The site on RlmH, a 23S rRNA methyltransferase from Proteiniclasticum, mixes nonpolar side chains with charged groups and exposed backbone. A binder, here a nanobody, has to cover the greasy parts without leaving polar groups buried and unpaired. None of these binders has been made or tested; their structures and binding effects are all predictions.

Target sequence: MLSIMIVTPKTALPSYYESASKEYIKRLKRYCTLSLQSYDDSISLENLLSGYYTIQVSTKGLPKDSVEFSQHLQELSLGGSSKIALLLDVPFDSDDSLSLSSLSLSPELSFVCMLEQLYRAFRIWNHEPYHK

Starting nanobody: QVQLQESGGGLVQAGGSLRLSCAASGIPDSIYNMAWYRQTPGKQRERIAIITIGGKPAYVDSVKGRFTISRDDAKNTMYLQMNSLIPEDTAVYYCNLEDAFGLIGRHFWGRGTQVTVSS

Co-folded model of the target and the binder:
């Protein structure tokens, strides 16, 4: 089972974004061990991310559609990468990059979108209904 | 309803070891990180070690190599093994649980346990 860490700057989450996030986190429990970490200066990113394959998520990252993202996760797993970190606006020299959208999104919406796209990627991977 | 209870603090001579425990109850059915903080008088509380729900530990440089954080999910207990203690480690040590939405800053705290390292 994959271990996925989402790392993001500390920010407040409005109640409806929190509710949406909780729903996707609940659904993701079947597919991965998910952890969330707020970035701050007390523990270095190098220490936090040690042993993880790192993917920077930003508008300047490599665009992938949902099928391509799902395939990329599958390829990483088959290649022996069982620990993946998704970095949302985190200043780190990562192994890989991903763009969720060419449009700039708020940090809160980007976080919800990241969770939704993870869930979609696992549904595609397992041939389960969700993706159209 | 989250309750965190620290134990294992006390007085120890420099170069000695202590093991702190944090028993947790009422934990929400969500993703959370657990951490140890410490506070010396007149200073802000400092996070020194974190362990994710997946068991990944991370440390500040001042304790790396000397302290080991671990968790026992069956007992809902987190530990801090502190070796090679120095007088600068003297502080109140706090158990912390941060819920899955650390983005909103929701933290739960224990009452703290005093660690005193004499020279």
């Amino acid at each position: 089972m994959l271990s996925i860490m989402i790392v993001t700057p500390k920010t407040a989450l409005p109640s409806y974004y929190e509710s949406a996030s909780k729903e996707y986190i609940k659904r993701l429990k079947r597919y991965c061990t998910l952890s969330l970490q707020s970035y701050d200066d007390s523990i270095s990113l190098e220490n936090l991310l040690s042993g993880y394959y790192t993917i920077q998520v930003s508008t300047k990252g490599l665009p992938k559609d949902s099928v391509e993202f799902s395939q990329h996760l599958q390829e990483l797993s088959l290649g022996g990468s069982s620990k993946i970190a998704l970095l949302l606006d985190v200043p780190f020299d990562s192994d890989d990059s991903l763009s969720l959208s060419s449009l700039s999104l708020s940090p809160e919406l980007s976080f919800v979108c990241m969770l939704e796209q993870l869930y979609r990627a696992f549904r595609i991977w397992n041939h389960e209904p969700y993706h159209k | 309803q989250v309750q965190l209870q620290e134990s294992g603090g006390g007085l120890v001579q420099a170069g000695g070891s202590l093991r702190l425990s944090c028993a947790a109850s009422g934990i929400p059915d969500s993703i959370y990180n657990m951490a140890w903080y410490r506070q010396t008088p007149g200073k802000q509380r400092e996070r020194i070690a974190i362990i994710t729900i997946g068991g990944k530990p991370a440390y500040v440089d001042s304790v790396k190599g000397r302290f080991t954080i671990s968790r026992d999910d069956a007992k809902n207990t987190m530990y801090l093994q502190m070796n090679s203690l120095i007088p600068e480690d003297t502080a109140v040590y706090y158990c912390n649980l941060e819920d899955a939405f650390g983005l909103i800053g929701r933290h739960f705290w224990g009452r703290g346990t005093q660690v005193t390292v004499s020279s």

Numbering runs sequentially along each chain, not by an antibody scheme. Each candidate changes the parent, the best nanobody so far, which stays in place unless beaten.

What comes of G to D at position 54 in CDR2, with I to F at position 104 in CDR3? Predicted binding is stronger, and both changes carry forward. G54 only grazes target T33, whereas D54 hydrogen-bonds to target Y52. Position 104 loses a backbone hydrogen bond to target T11 but extends its packing from target A12 to T11, L13 and F111. Either change could be responsible.

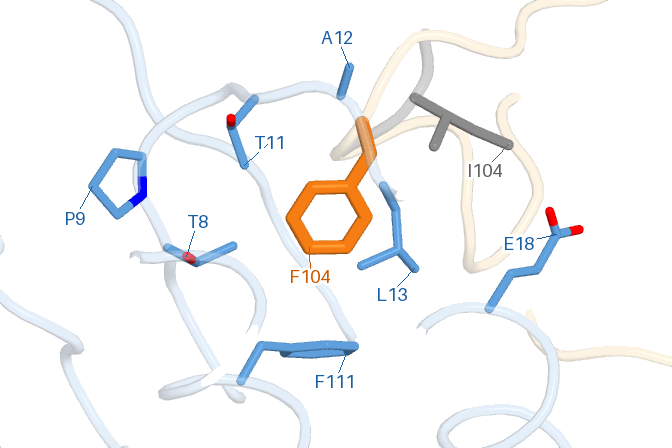
I to F at position 104, with the old side chain gray, the new one orange and target residues, including T11, L13 and F111, blue. These views use one predicted model apiece and draw its polar contacts as dashes; the text counts only contacts that most of the models share.

How about I to Q at position 31 in CDR1, with F to E at 101 and F to Y at 104 in CDR3? Predicted binding is far weaker, and no reliable complex emerges. The parent's I31 rests against target I25 and L34, and its F101 against the helix bearing target E18. Polar replacements may spoil this packing, and E101 may repel that glutamate.

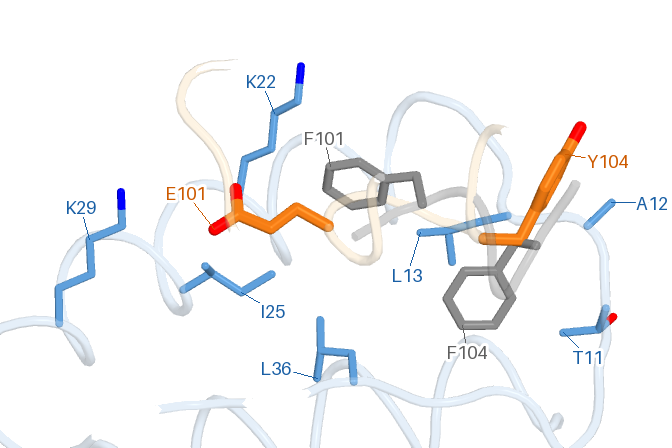
F to Y at 104 and F to E at 101, overlaid on the parent's pose near target L13, K22 and I25.

Does E to H at position 98 in CDR3, with F to I at 104, help? The pair is predicted to be very damaging, leaving the placement uncertain. It removes the ring lying against target L13 and F111. Yet the starting nanobody docks with I104, so E98 may matter despite having no lasting target contact.

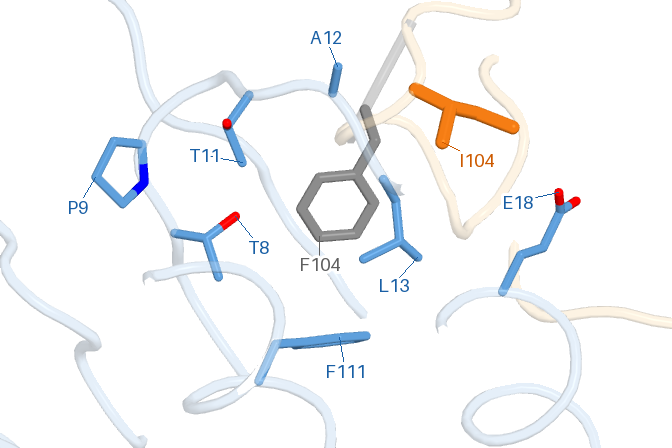
F to I at 104, beside target T11, L13 and F111.

What does K to H at position 56 in CDR2 do? The modelled interface improves greatly, making this the parent. Both residues lie against target Y52, but the hydrogen bond moves from the backbone of target S50 to that of L48, where a compact polar ring may fit better. Elsewhere, framework R47 switches its salt bridge from target D40 to D41, and binder D54 lets go of target Y52.

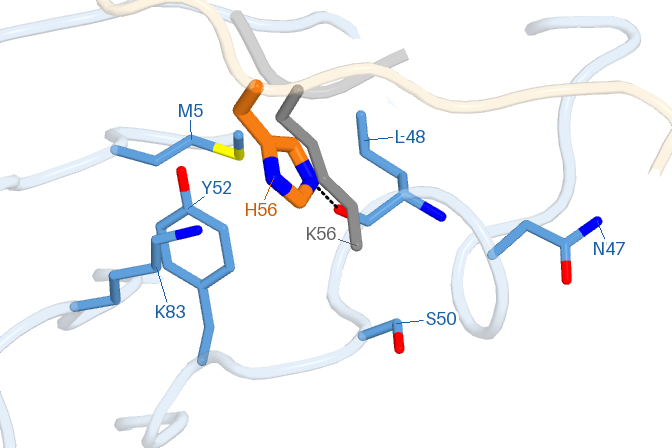
K to H at 56, among target L48, S50 and Y52.

And D to G at position 99 with L to F at 103, both in CDR3? This candidate is predicted to bind more weakly. L103 nestles against target T11, L13 and F111, while F103 merely brushes T11. D99 has no stable target partner, but glycine could loosen the loop.

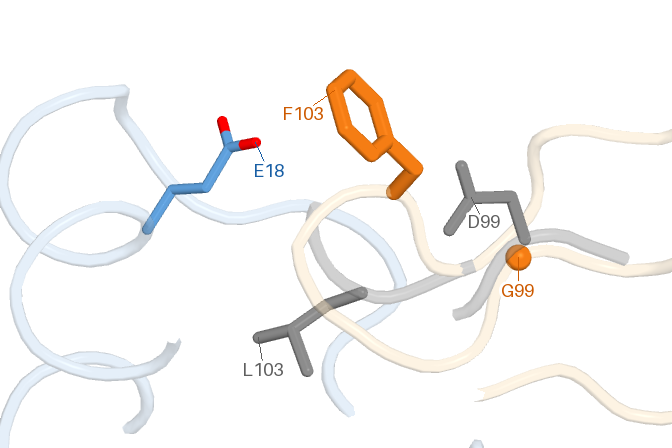
L to F at 103 and D to G at 99 near target E18, with the parent overlaid on the new pose.

What follows from D to L at position 54 and F to W at 104? Predicted binding falls sharply, with no dependable pose. Leucine cannot make D54's hydrogen bond to target S3. In this parent F104 sits against target T8, K10 and L36 through S38, where tryptophan may be too bulky.

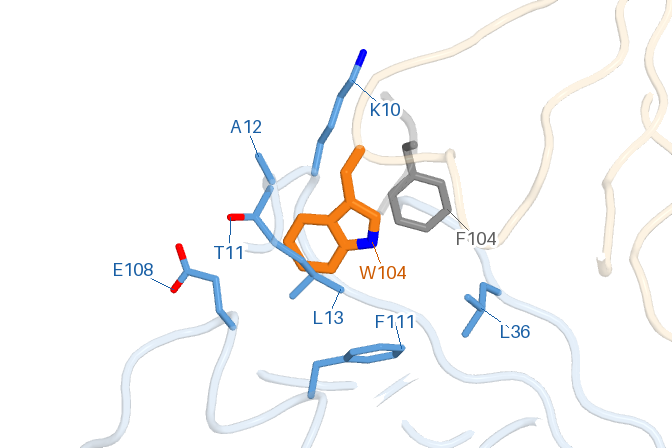
F to W at 104, overlaid on the parent's pose near target K10, L36 and F111.

How does CDR3 take A to L at position 100, L to F at 103 and F to L at 104? The modelled interface deteriorates. Position 100 still meets target L36, and F103 adds target T8 and L36, but L104 contacts only target T11. The new ring may not compensate for the lost one.

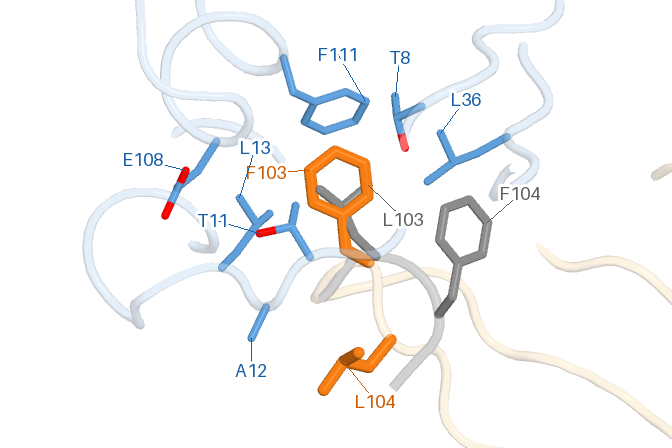
L to F at 103 and F to L at 104, beside target T8, T11 and L36.

What about F to Y at position 101 alone? It is predicted to be tolerated, with no clear gain, and is not kept. The ring's packing shifts from target E18 and K22 to K22 and I25, suggesting room for a hydroxyl along this helix.

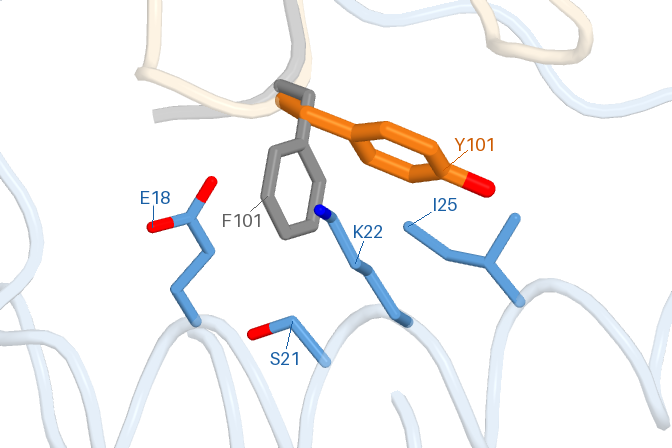
F to Y at 101, against target E18, K22 and I25.

What happens with D to Y at position 29 in CDR1, D to Q at 54 and F to T at 101? Predicted binding is much weaker, and the binder cannot be placed reliably. D29's salt bridge to target K29 becomes impossible, D54's bond to target S3 is at risk, and threonine probably covers less helix than a ring.

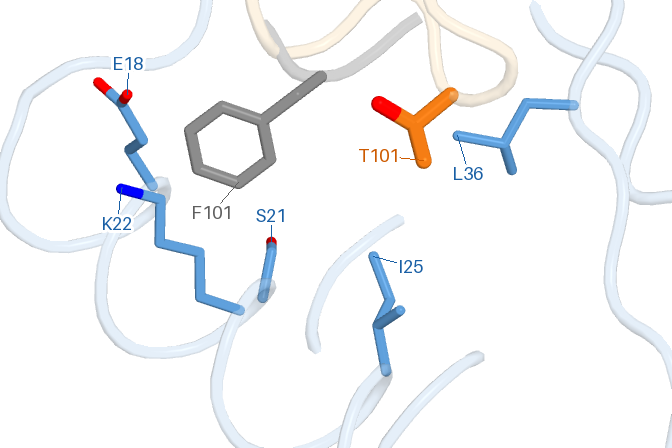
F to T at 101, overlaid on the parent's pose near target E18, K22 and I25.

Is anything gained from N to G at position 33 in CDR1, Y to F at 59 in CDR2 and F to Y at 104? The set is predicted to be damaging. Glycine forfeits N33's hydrogen bonds to target Q37 and the L36 backbone, and Y104 only skims the target's T11 to L13 loop. Position 59 keeps its bond to target N47, made through the binder's backbone.

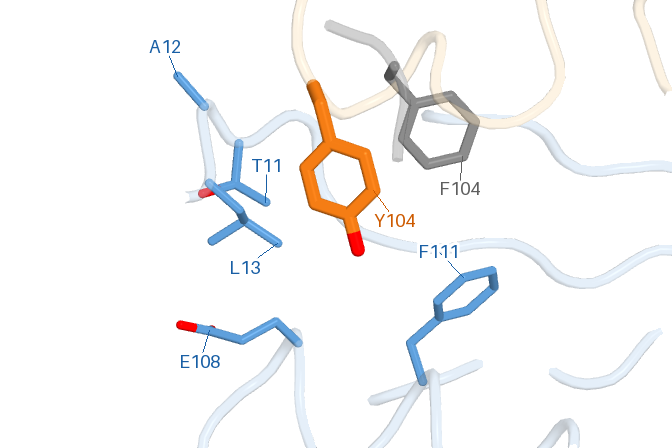
F to Y at 104 near target T11, A12 and L13, with the parent overlaid on the new pose.

How do H to F at position 56 and F to Q at 104 fare? Predicted binding weakens. F56 leans on target K83 and cannot reproduce histidine's hydrogen bond to target L48. Q104 meets target T11 and A12, giving up the strand contacts of F104.

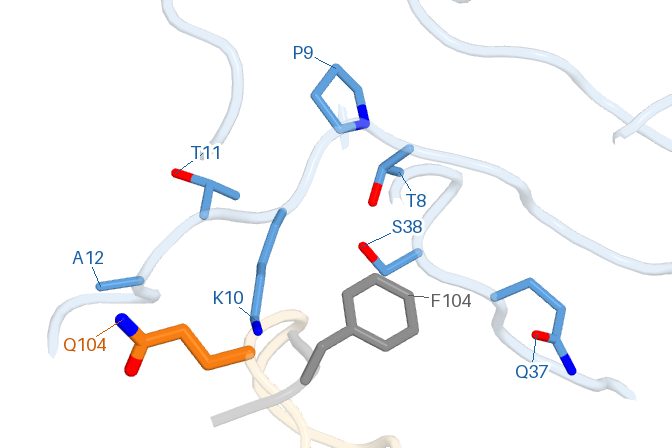
F to Q at 104, among target T11, A12, Q37 and S38.

What does A to L at position 100 do by itself? The candidate is predicted to bind more weakly. Both residues touch target L36, but binder F104 loses target T8, L36 and Q37 while gaining L13. The added bulk appears to displace the loop.

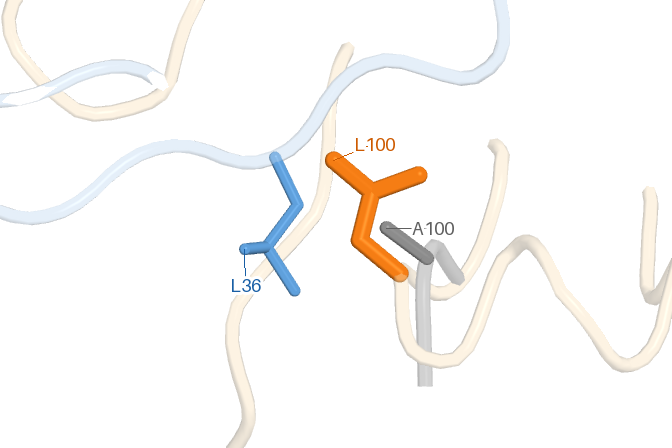
A to L at 100, next to target L36.

And L to F at position 103 by itself? Predicted binding is about unchanged, so leucine stays. F103 keeps target F111 and takes over target T8, L36 and Q37 from binder F104. This hints that the accompanying changes drove the earlier losses involving F103.

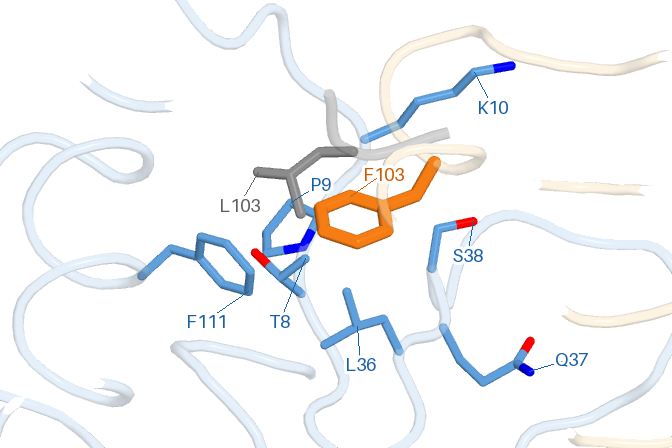
L to F at 103, among target T8, L36, Q37 and F111.

How does CDR2 respond to I to S at position 53 and H to Y at 56? The modelled interface deteriorates badly. S53 bonds to the backbone of target L34, which I53 only grazes, and Y56 bonds to the backbone of target S50 instead of L48. Binder D54 trades target S3 for Y52, and binder E98 nears the like-charged target D41. These shifts may outweigh the new bonds.

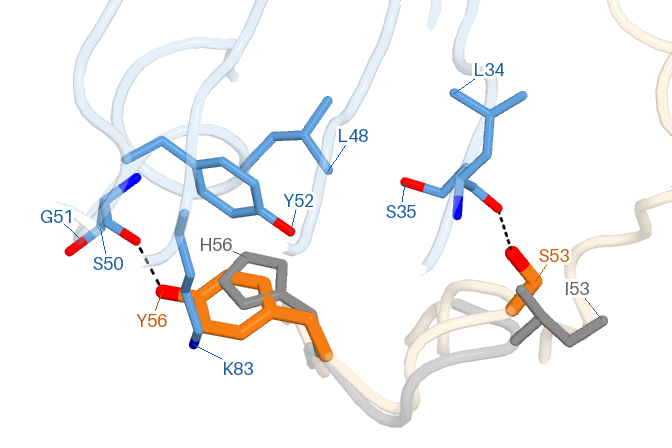
H to Y at 56 and I to S at 53, beside target L34, L48, S50 and Y52.

What of N to E at position 33, T to L at 52 in CDR2 and F to Y at 101? This candidate is predicted to bind more tightly and becomes the parent. E33 keeps a hydrogen bond to target Q37 and exchanges the L36 backbone for S35. L52 makes only glancing contacts where T52 rested on target S35, and Y101 covers target K22 and I25. Binder L103 gains a backbone bond with target L13, although binder I31 loses packing. Since Y101 alone is neutral, the gain plausibly involves position 33 or 52.

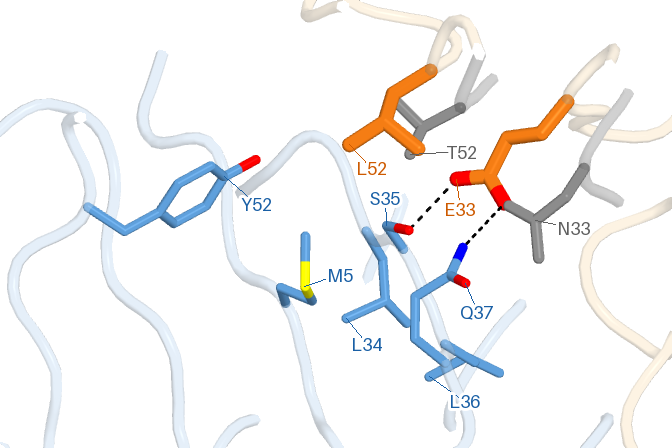
N to E at 33 and T to L at 52, near target S35, L36 and Q37.

What results from Y to R at position 101 and F to R at 104? Predicted binding drops steeply, with no trustworthy pose. The parent's F104 now lies against target L13, Y17, E18 and S21. Arginines probably replace the rings' packing poorly, and target K22 may repel R101.

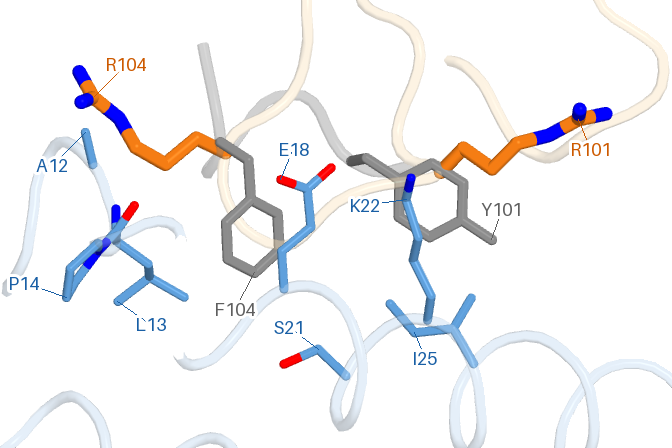
F to R at 104 and Y to R at 101, overlaid on the parent's pose near target L13, E18 and K22.

How do H to D at position 56, A to I at 100 and F to R at 104 combine? They are predicted to be severely damaging, and the docking is unresolved. They remove the histidine that engages target L48, Y52 and K83, add bulk near target L36 and put charge by target L13. Their separate costs are unknown.

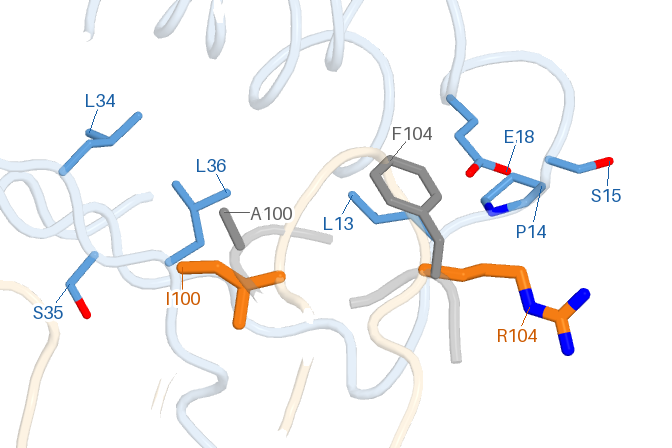
F to R at 104 and A to I at 100, overlaid on the parent's pose near target L13, E18 and L36.

The best design carries E33, L52, D54, H56, Y101 and F104, and is predicted to bind far more tightly than the start, with a confidently modelled interface.

Its sequence: QVQLQESGGGLVQAGGSLRLSCAASGIPDSIYEMAWYRQTPGKQRERIAIILIDGHPAYVDSVKGRFTISRDDAKNTMYLQMNSLIPEDTAVYYCNLEDAYGLFGRHFWGRGTQVTVSS

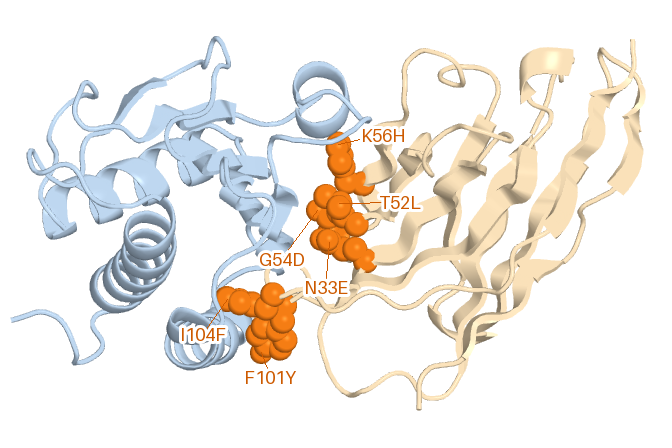
The whole complex, with the target pale blue, the binder pale orange and side chains that differ from the start as orange spheres.

The predictions favor a nonpolar CDR3 tip supported by polar contacts elsewhere. In CDR3, that means F or Y at 101 against the target's K22 helix, L or F at 103 by target F111, a small alanine at 100 and phenylalanine at 104. Every candidate replacing F104 fares worse, though each has other changes too.

Histidine at 56, bonded to the backbone of target L48, has the clearest individual support. Hydrogen-bonding side chains at 33 and 54 also appear useful, and framework R47 supplies a salt bridge to target D41. The predictions argue against extra bulk at 100 and, from combined changes only, against glycine at 99, larger rings at 56 and charged side chains at 101 or 104.